# Mutating a minibinder against a Streptomyces carrier domain-containing protein

The binder covers a mostly helical surface on a carrier domain-containing protein from Streptomyces. Leucines, alanines and a valine make much of this patch hydrophobic, with a serine and several acidic residues alongside. The binder, 94 residues long, meets it with helices 3 and 4.

Target sequence: MKDSETFDAVKGFIEENVLKGQGAVESDTPLLEWGILDSLSVARLGAFIEKRYGVVMPGDAPLAEKFHSLDSVVTFVGELRVAG

Starting binder: GRREVEEAAARARRALDAEAPLPEIRRLLKDYIDAMLALARQDATPRYYQSLKPELGPVVDVLDNDDPDLREFKLLTRGLNVAATMLVGHIANN

The two are predicted to dock like this:
């Protein structure tokens, strides 16, 4: 598995579906602190990850920790794929 | 307060795990949102409280206007859990 594929997919999802083409995110952009991801967009990003990678997130996944930046999302996807 | 938020989260989690009737899950998520707003009103800064209401608005809109299925409720709850964690962290640091 390539981390670059996951990075590009998650970046694209956020830029197209959350930012609506009005901006960009980078590896260290603070997605939660800057309000780029809100409650609904966290849910939608989670659904995207589950569908694209065939993984199931635990209901208690600590997404505040895992979704704080693009890098942390990519790392978390890798963790879910190994566990699953 | 904080205990009420934690209890609301736990009730929602248990109902989801038990695959409770969807109207019950909807009610529990509304209770969870209400508990978060009550905690924020009481213990967060006024600016944080004012930003939290519109941050939760899209979830409220889904609960009021759509018919989420069980999978959608699980996803919405994950989003609410993030909001609750951020709120508790904000209060602890301010």
């Amino acid at each position: 598995m390539k981390d670059s594929e996951t990075f590009d997919a998650v970046k694209g999802f956020i830029e197209e579906n959350v930012l609506k083409g009005q901006g960009a995110v980078e590896s260290d952009t603070p997605l939660l602190e800057w309000g780029i991801l809100d409650s609904l967009s966290v849910a939608r990003l989670g659904a995207f990850i589950e569908k694209r990678y065939g993984v199931v997130m635990p209901g208690d996944a600590p997404l505040a920790e895992k979704f704080h930046s693009l890098d942390s999302v990519v790392t978390f996807v890798g963790e879910l794929r190994v566990a699953g | 307060g904080r205990r009420e938020v934690e209890e609301a989260a736990a009730r929602a989690r248990r109902a989801l795990d038990a695959e409770a009737p969807l109207p019950e899950i909807r009610r529990l998520l509304k209770d969870y949102i209400d508990a978060m707003l009550a905690l924020a009103r009481q213990d967060a800064t006024p600016r944080y409280y004012q930003s939290l209401k519109p941050e939760l608005g899209p979830v409220v809109d889904v609960l009021d206007n759509d018919d989420p299925d069980l999978r959608e409720f699980k996803l919405l709850t994950r989003g609410l859990n993030v909001a609750a964690t951020m709120l508790v962290g904000h209060i602890a640091n301010n």

However plausible they look, all structures and binding effects here are computed, not measured. Each variant is made from the running best and compared with it, beginning with the starting binder.

## L56→T/P58→W

Problem. In binder helix 3, L56 grazes target S39 and P58 rests on target L40. After L56→T/P58→W, does the binder bind more or less avidly?

Solution. Far less avidly, the prediction says. The variant cannot be placed reliably on the target. Tryptophan may be too bulky, or threonine may unsettle the helix, but their effects cannot be separated.

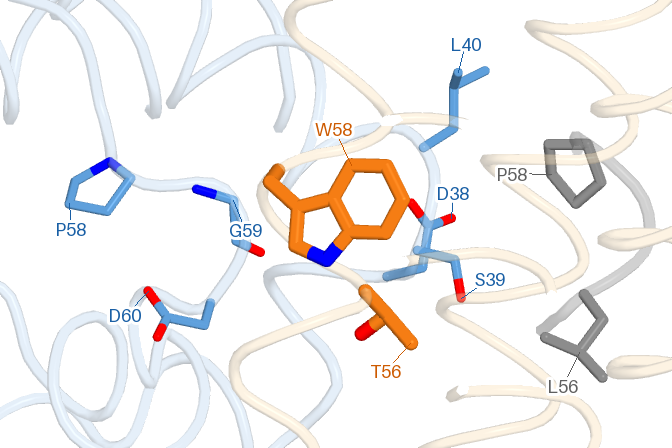
L56→T/P58→W laid onto the earlier pose near target D38, S39 and L40, with old side chains gray, new ones orange and target residues blue. Throughout, dashed lines are the polar contacts of just the one model drawn; some don't hold up in repeat predictions, and the text doesn't count them.

## E55→L/L75→Y

Problem. Binder E55, in helix 3, lies against target D38 and hydrogen-bonds to the backbone and side chain of target S39. Binder L75, in helix 4, contacts target A47. Is binding worse or better with E55→L/L75→Y?

Solution. Far worse, as modelled, and no dependable arrangement emerges. Leucine cannot make glutamate's hydrogen bonds, and tyrosine may crowd the target helix. Either could be responsible.

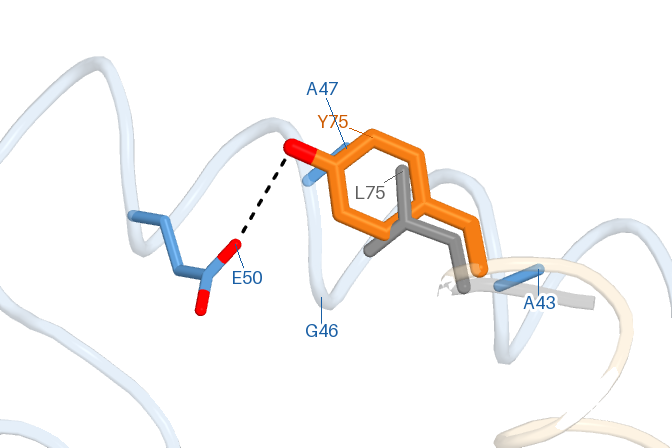
L75→Y beside target A43, G46, A47 and E50.

## G79→P

Problem. Binder G79, in helix 4, lightly brushes target S39 and V42. Is G79→P deleterious or advantageous to binding?

Solution. It is predicted to be highly deleterious, leaving the binder's position uncertain. Proline lacks the backbone NH that a helix needs, so it probably distorts helix 4 where it faces the target.

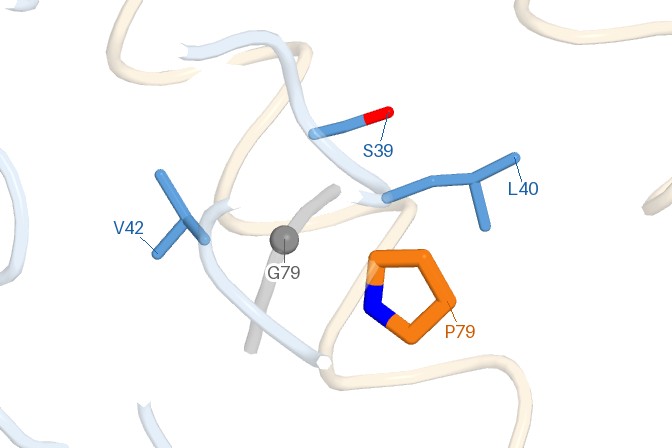
G79→P beside target S39, L40 and V42.

## P58→R

Problem. Binder P58 sits in helix 3 against target L40. Does P58→R do anything to binding?

Solution. Yes, it greatly strengthens predicted binding, and this variant becomes the running best. R58 forms a salt bridge with target D38. Binder E55 now presses against target S39 while binder V59 loses that contact, and binder R78 gains a hydrogen bond to the backbone of the target's own P58. The positive charge probably helps by pairing with D38, and may offset repulsion from E55, now close to that acid. Removing a helical proline may also contribute.

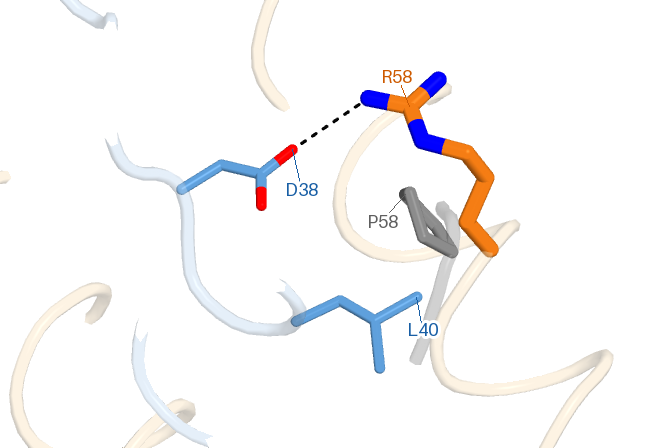
Binder P58→R beside target D38 and L40.

## E55→D/G79→N

Problem. Binder E55 hydrogen-bonds to target S39 beside D38, while binder G79 skims target S39 and V42. Should E55→D/G79→N worry or please a designer?

Solution. There is cause for worry: binding is predicted to worsen sharply, with no trustworthy placement. Aspartate shortens the reach at position 55 and asparagine adds bulk at 79, but this pair alone cannot show which matters.

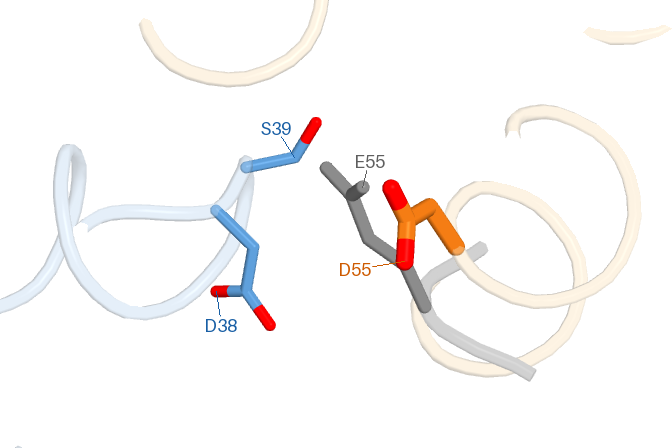
E55→D beside target D38 and S39.

## E55→Q/A83→L

Problem. Binder E55 engages target D38 and S39, and binder A83, in helix 4, just reaches the same serine. After E55→Q/A83→L, is the target bound more or less avidly?

Solution. Much less avidly, it seems from the model, which settles on no clear complex. Glutamine can still hydrogen-bond but loses the charge, while leucine may not fit where alanine does. Neither mutation is isolated.

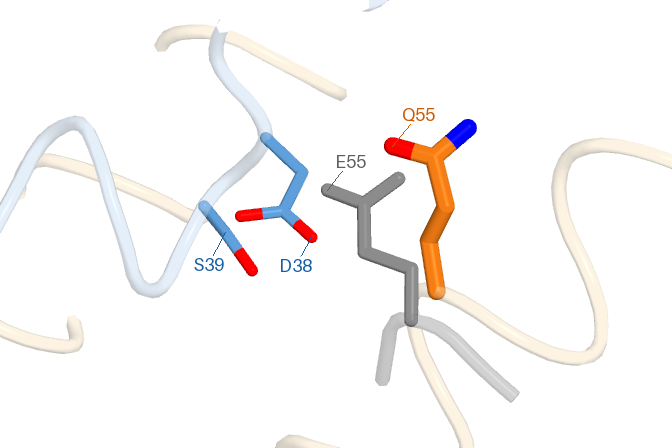
E55→Q beside target D38 and S39.

## M86→E

Problem. Binder M86, in helix 4, leans on target L32 and E33. Is binding worse or better with M86→E?

Solution. Predicted binding is far worse. E86 makes only glancing contact with target L32 and A64. A carboxylate is probably a poor partner for this hydrophobic spot, and target E33 may repel it.

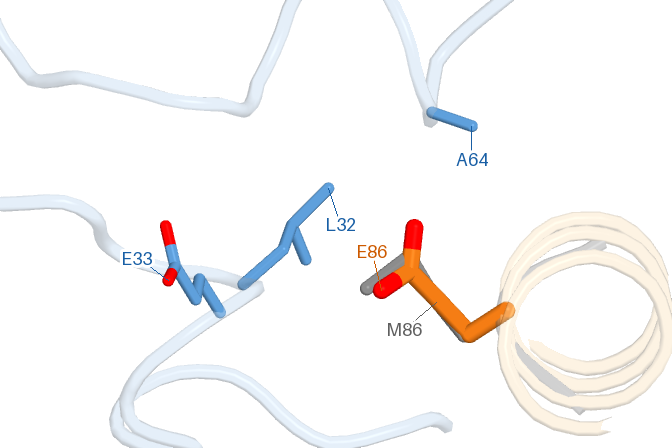
M86→E beside target L32, E33 and A64.

## E55→R/T85→V

Problem. Binder E55 hydrogen-bonds to target S39, and binder T85, in helix 4, touches target A64. Is E55→R/T85→V deleterious or advantageous?

Solution. Deleterious, by prediction. R55 touches target D38 and hydrogen-bonds to the backbone of target G35, but gives up the S39 bonds. V85 keeps the A64 contact. The backbone of binder G79 gains a hydrogen bond to S39, while binder R78 loses its bond to target P58. Losing glutamate's bonds is a plausible cost, though valine's share is unknown.

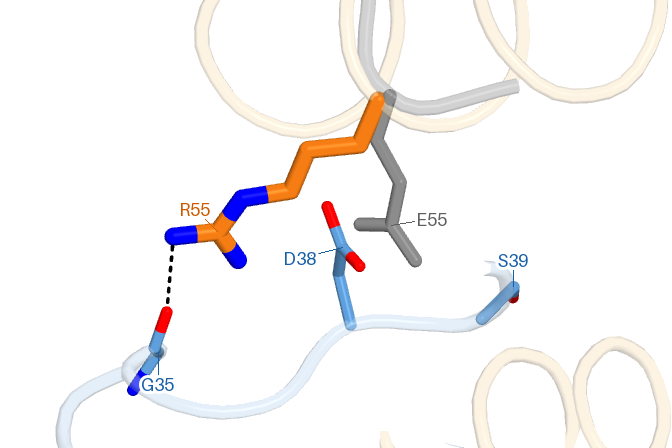
E55→R beside target G35, D38 and S39.

## L80→K

Problem. Binder L80, in helix 4, has only faint contact with target S39. Does L80→K affect binding at all?

Solution. Yes, it severely weakens modelled binding, and the docking becomes unreliable. So faint a contact does not explain the loss. Leucine may support the binder's own helix packing, which a charge could disturb.

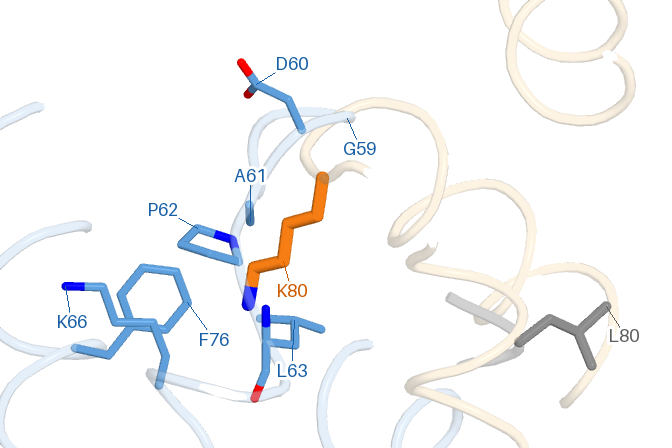
L80→K laid onto the earlier pose, with target residues including D60, P62, L63 and K66.

## E55→R

Problem. Binder E55 hydrogen-bonds to target S39 while sitting near the like-charged target D38. Is E55→R alone grounds for worry or for optimism?

Solution. For worry, as binding is expected to worsen. R55 touches D38 but makes no bonds to S39. The backbone of binder G79 again bonds to that serine, while binder R78 loses hold of target M57 and P58. Hydrogen bonding from position 55 to S39 appears to be worth more than a charge opposite to that of D38.

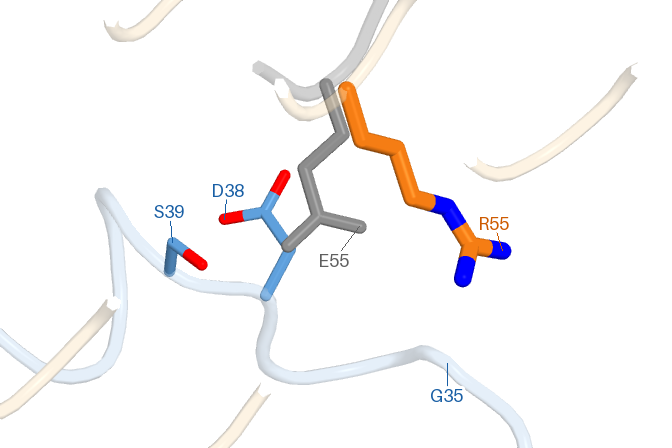
The single mutation E55→R beside target G35, D38 and S39.

## L39→R/L63→I

Problem. Binder L39, in helix 2, and binder L63, in helix 3, make no lasting contact with the target. After L39→R/L63→I, does the binder bind more or less avidly?

Solution. More avidly, according to the prediction, and both mutations join the running best. Neither new residue steadily touches the target, so contacts do not explain the gain, and neither can be credited alone.

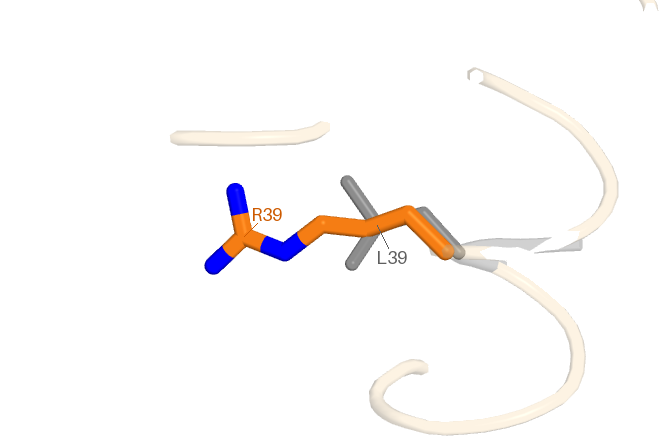
Binder L39→R, with no target residue near enough to draw.

## R78→A

Problem. Binder R78, in helix 4, hydrogen-bonds to the backbone of target M57 and P58 and lies against target M57 and L63. Is binding worse or better with R78→A?

Solution. Better, as computed, and this becomes the running best. A78 only grazes target V42 and L63, but binder L75 gains contact with target A43. Removing a long side chain may let helix 4 seat more comfortably, and arginine's bonds may not have repaid the cost of confining a flexible, charged group.

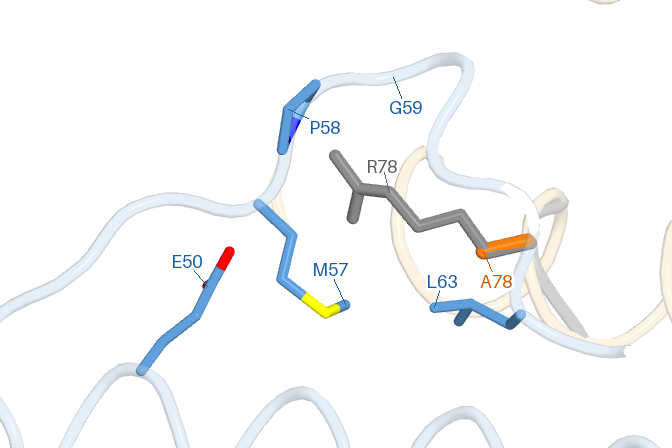
R78→A beside target E50, M57, P58 and L63.

## R71→Y/M86→H

Problem. Binder R71, in helix 4, now has a salt bridge with target E50 and a hydrogen bond to the backbone of target M57. Binder M86 contacts target L32. Is R71→Y/M86→H deleterious or advantageous?

Solution. It is modelled as deleterious. Y71 touches and hydrogen-bonds to E50, without the salt bridge or the M57 bond. H86 still meets L32. The lost charge pair, histidine's greater polarity or both may account for the decline.

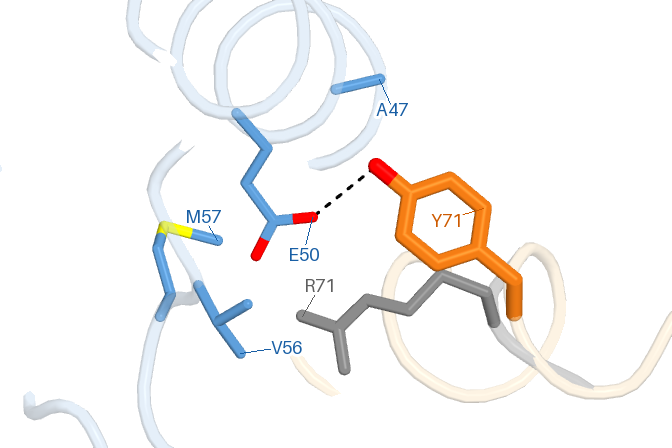
R71→Y beside target A47, E50, V56 and M57.

## R71→K

Problem. Binder R71 engages both target E50 and the backbone of target M57. Does R71→K do anything to binding?

Solution. Not really; it is predicted to be neutral, and R71 stays. Lysine keeps the salt bridge but drops the backbone bond, suggesting that charge is the more useful feature here.

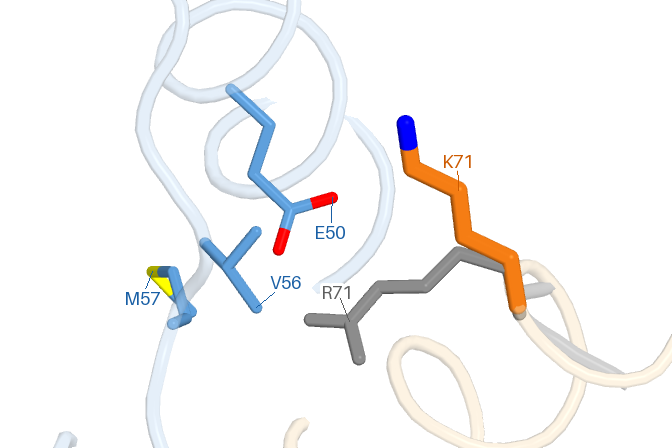
R71→K beside target E50, V56 and M57.

## G79→N/V82→M

Problem. In helix 4, binder G79 brushes target S39 and V42, and binder V82 sits among target L32, V42, L63 and A64. Should a designer welcome G79→N/V82→M or worry about it?

Solution. Worry is warranted: predicted binding falls steeply, and no convincing complex forms. Methionine may overfill valine's hollow, and asparagine may crowd S39. Every variant replacing G79 has fared badly, although asparagine has not been tried alone.

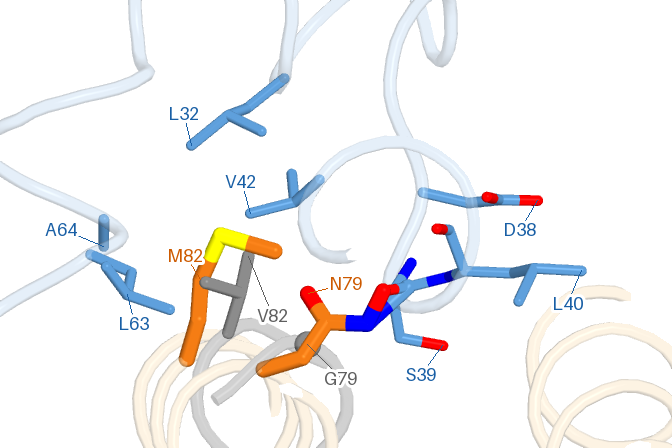
G79→N/V82→M beside target L32, S39, V42, L63 and A64.

## Q50→E

Problem. Binder Q50, in helix 3, has no persistent target contact. After Q50→E, is the target bound more or less avidly?

Solution. Apparently neither; computed binding looks about the same, and Q50 stays. The glutamate also makes no steady contact, so its charge is probably too remote to matter.

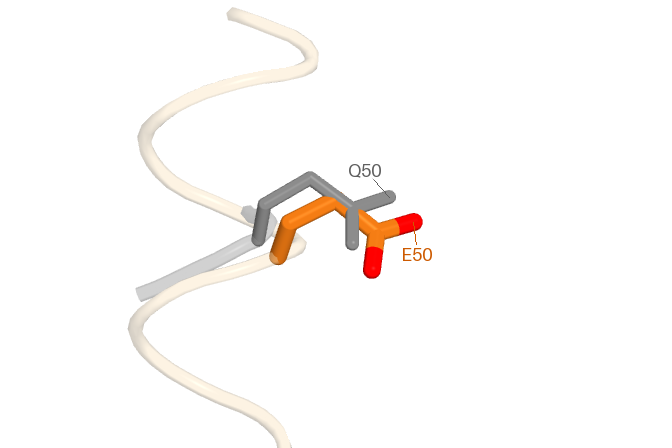
Binder Q50→E, with no target residue near enough to draw.

## E55→D

Problem. Binder E55 lies against target D38 and S39, hydrogen-bonding to the serine's backbone and side chain. Is binding worse or better with E55→D alone?

Solution. Neither; predicted binding is essentially unchanged, and E55 stays. D55 preserves the hydrogen bonds, and binder V59 regains contact with S39. Either acid seems to serve. This points to G79→N as the trouble in E55→D/G79→N, though the running best has changed since then.

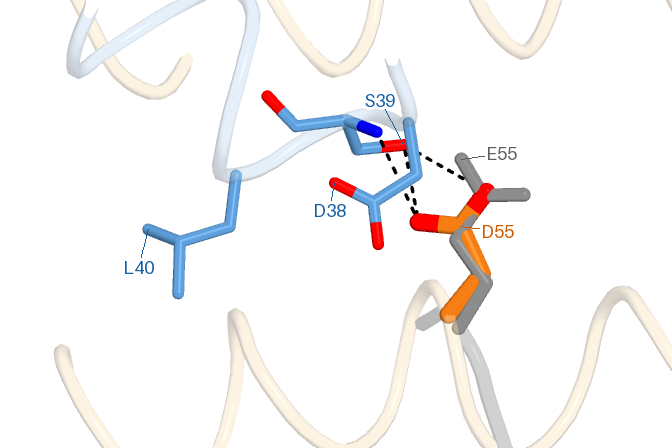
E55→D beside target D38, S39 and L40.

## G89→R

Problem. Binder G89, late in helix 4, makes no sustained contact with the target. Is G89→R deleterious or advantageous?

Solution. It is neutral in the model and is not carried forward. R89 just reaches target A64, probably from the rim of the interface, where a long side chain has room.

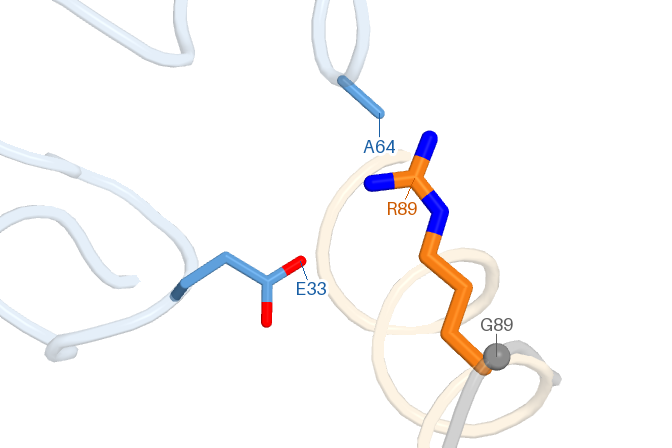
G89→R beside target E33 and A64.

## L56→F/L80→V

Problem. Binder L56 and L80, in helices 3 and 4, each skim target S39. Does L56→F/L80→V do anything to binding?

Solution. Not appreciably, by prediction, so both leucines stay. F56 and V80 touch S39 just as lightly. Set beside L80→K, this suggests that position 80 accepts a smaller hydrophobic residue more readily than a charged one.

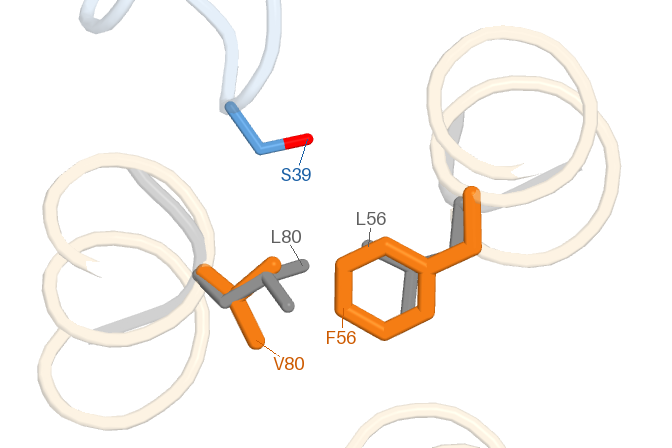
L56→F/L80→V beside target S39.

## What this target wants from a binder

The best design overall carries L39→R/P58→R/L63→I/R78→A. It is predicted to bind far better than the start, and its interface is modelled with confidence.

Final binder: GRREVEEAAARARRALDAEAPLPEIRRLLKDYIDAMLARARQDATPRYYQSLKPELGRVVDVIDNDDPDLREFKLLTAGLNVAATMLVGHIANN

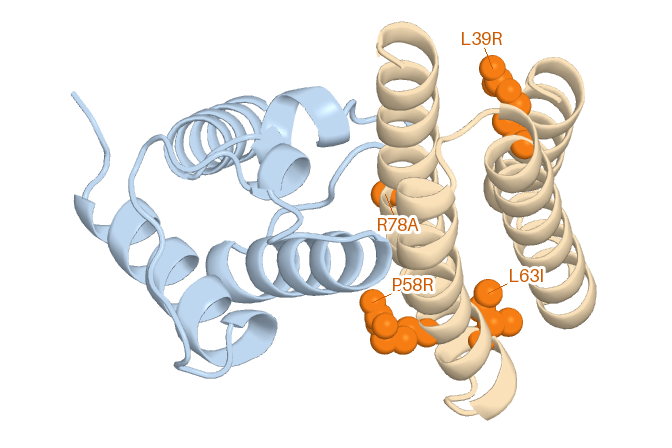
The whole final complex, with the target pale blue, the binder pale orange and side chains that differ from the start as orange spheres.

On binder helix 3, the predictions favor an acid at 55 to hydrogen-bond with target S39, and arginine at 58 to pair with target D38. Binder V62 covers target L40.

On binder helix 4, they favor arginine or lysine at 71, opposite target E50, and alanine over arginine at 78. Largely hydrophobic contacts do the rest: binder L75 meets target A43, G46 and A47, binder V82 nestles among target L32, V42, L63 and A64, and binder T85 and M86 rest on target A64 and L32, respectively. Away from the interface, binder R39 and I63 are favored as a pair, for reasons the contacts do not reveal.

The predictions also favor keeping glycine at binder position 79 and hydrophobic side chains at 80 and 86. They argue against proline at 79, lysine at 80, glutamate at 86 and arginine at 55. Larger residues at 75, 82 and 83 are suspect too, but that evidence comes only from paired mutations.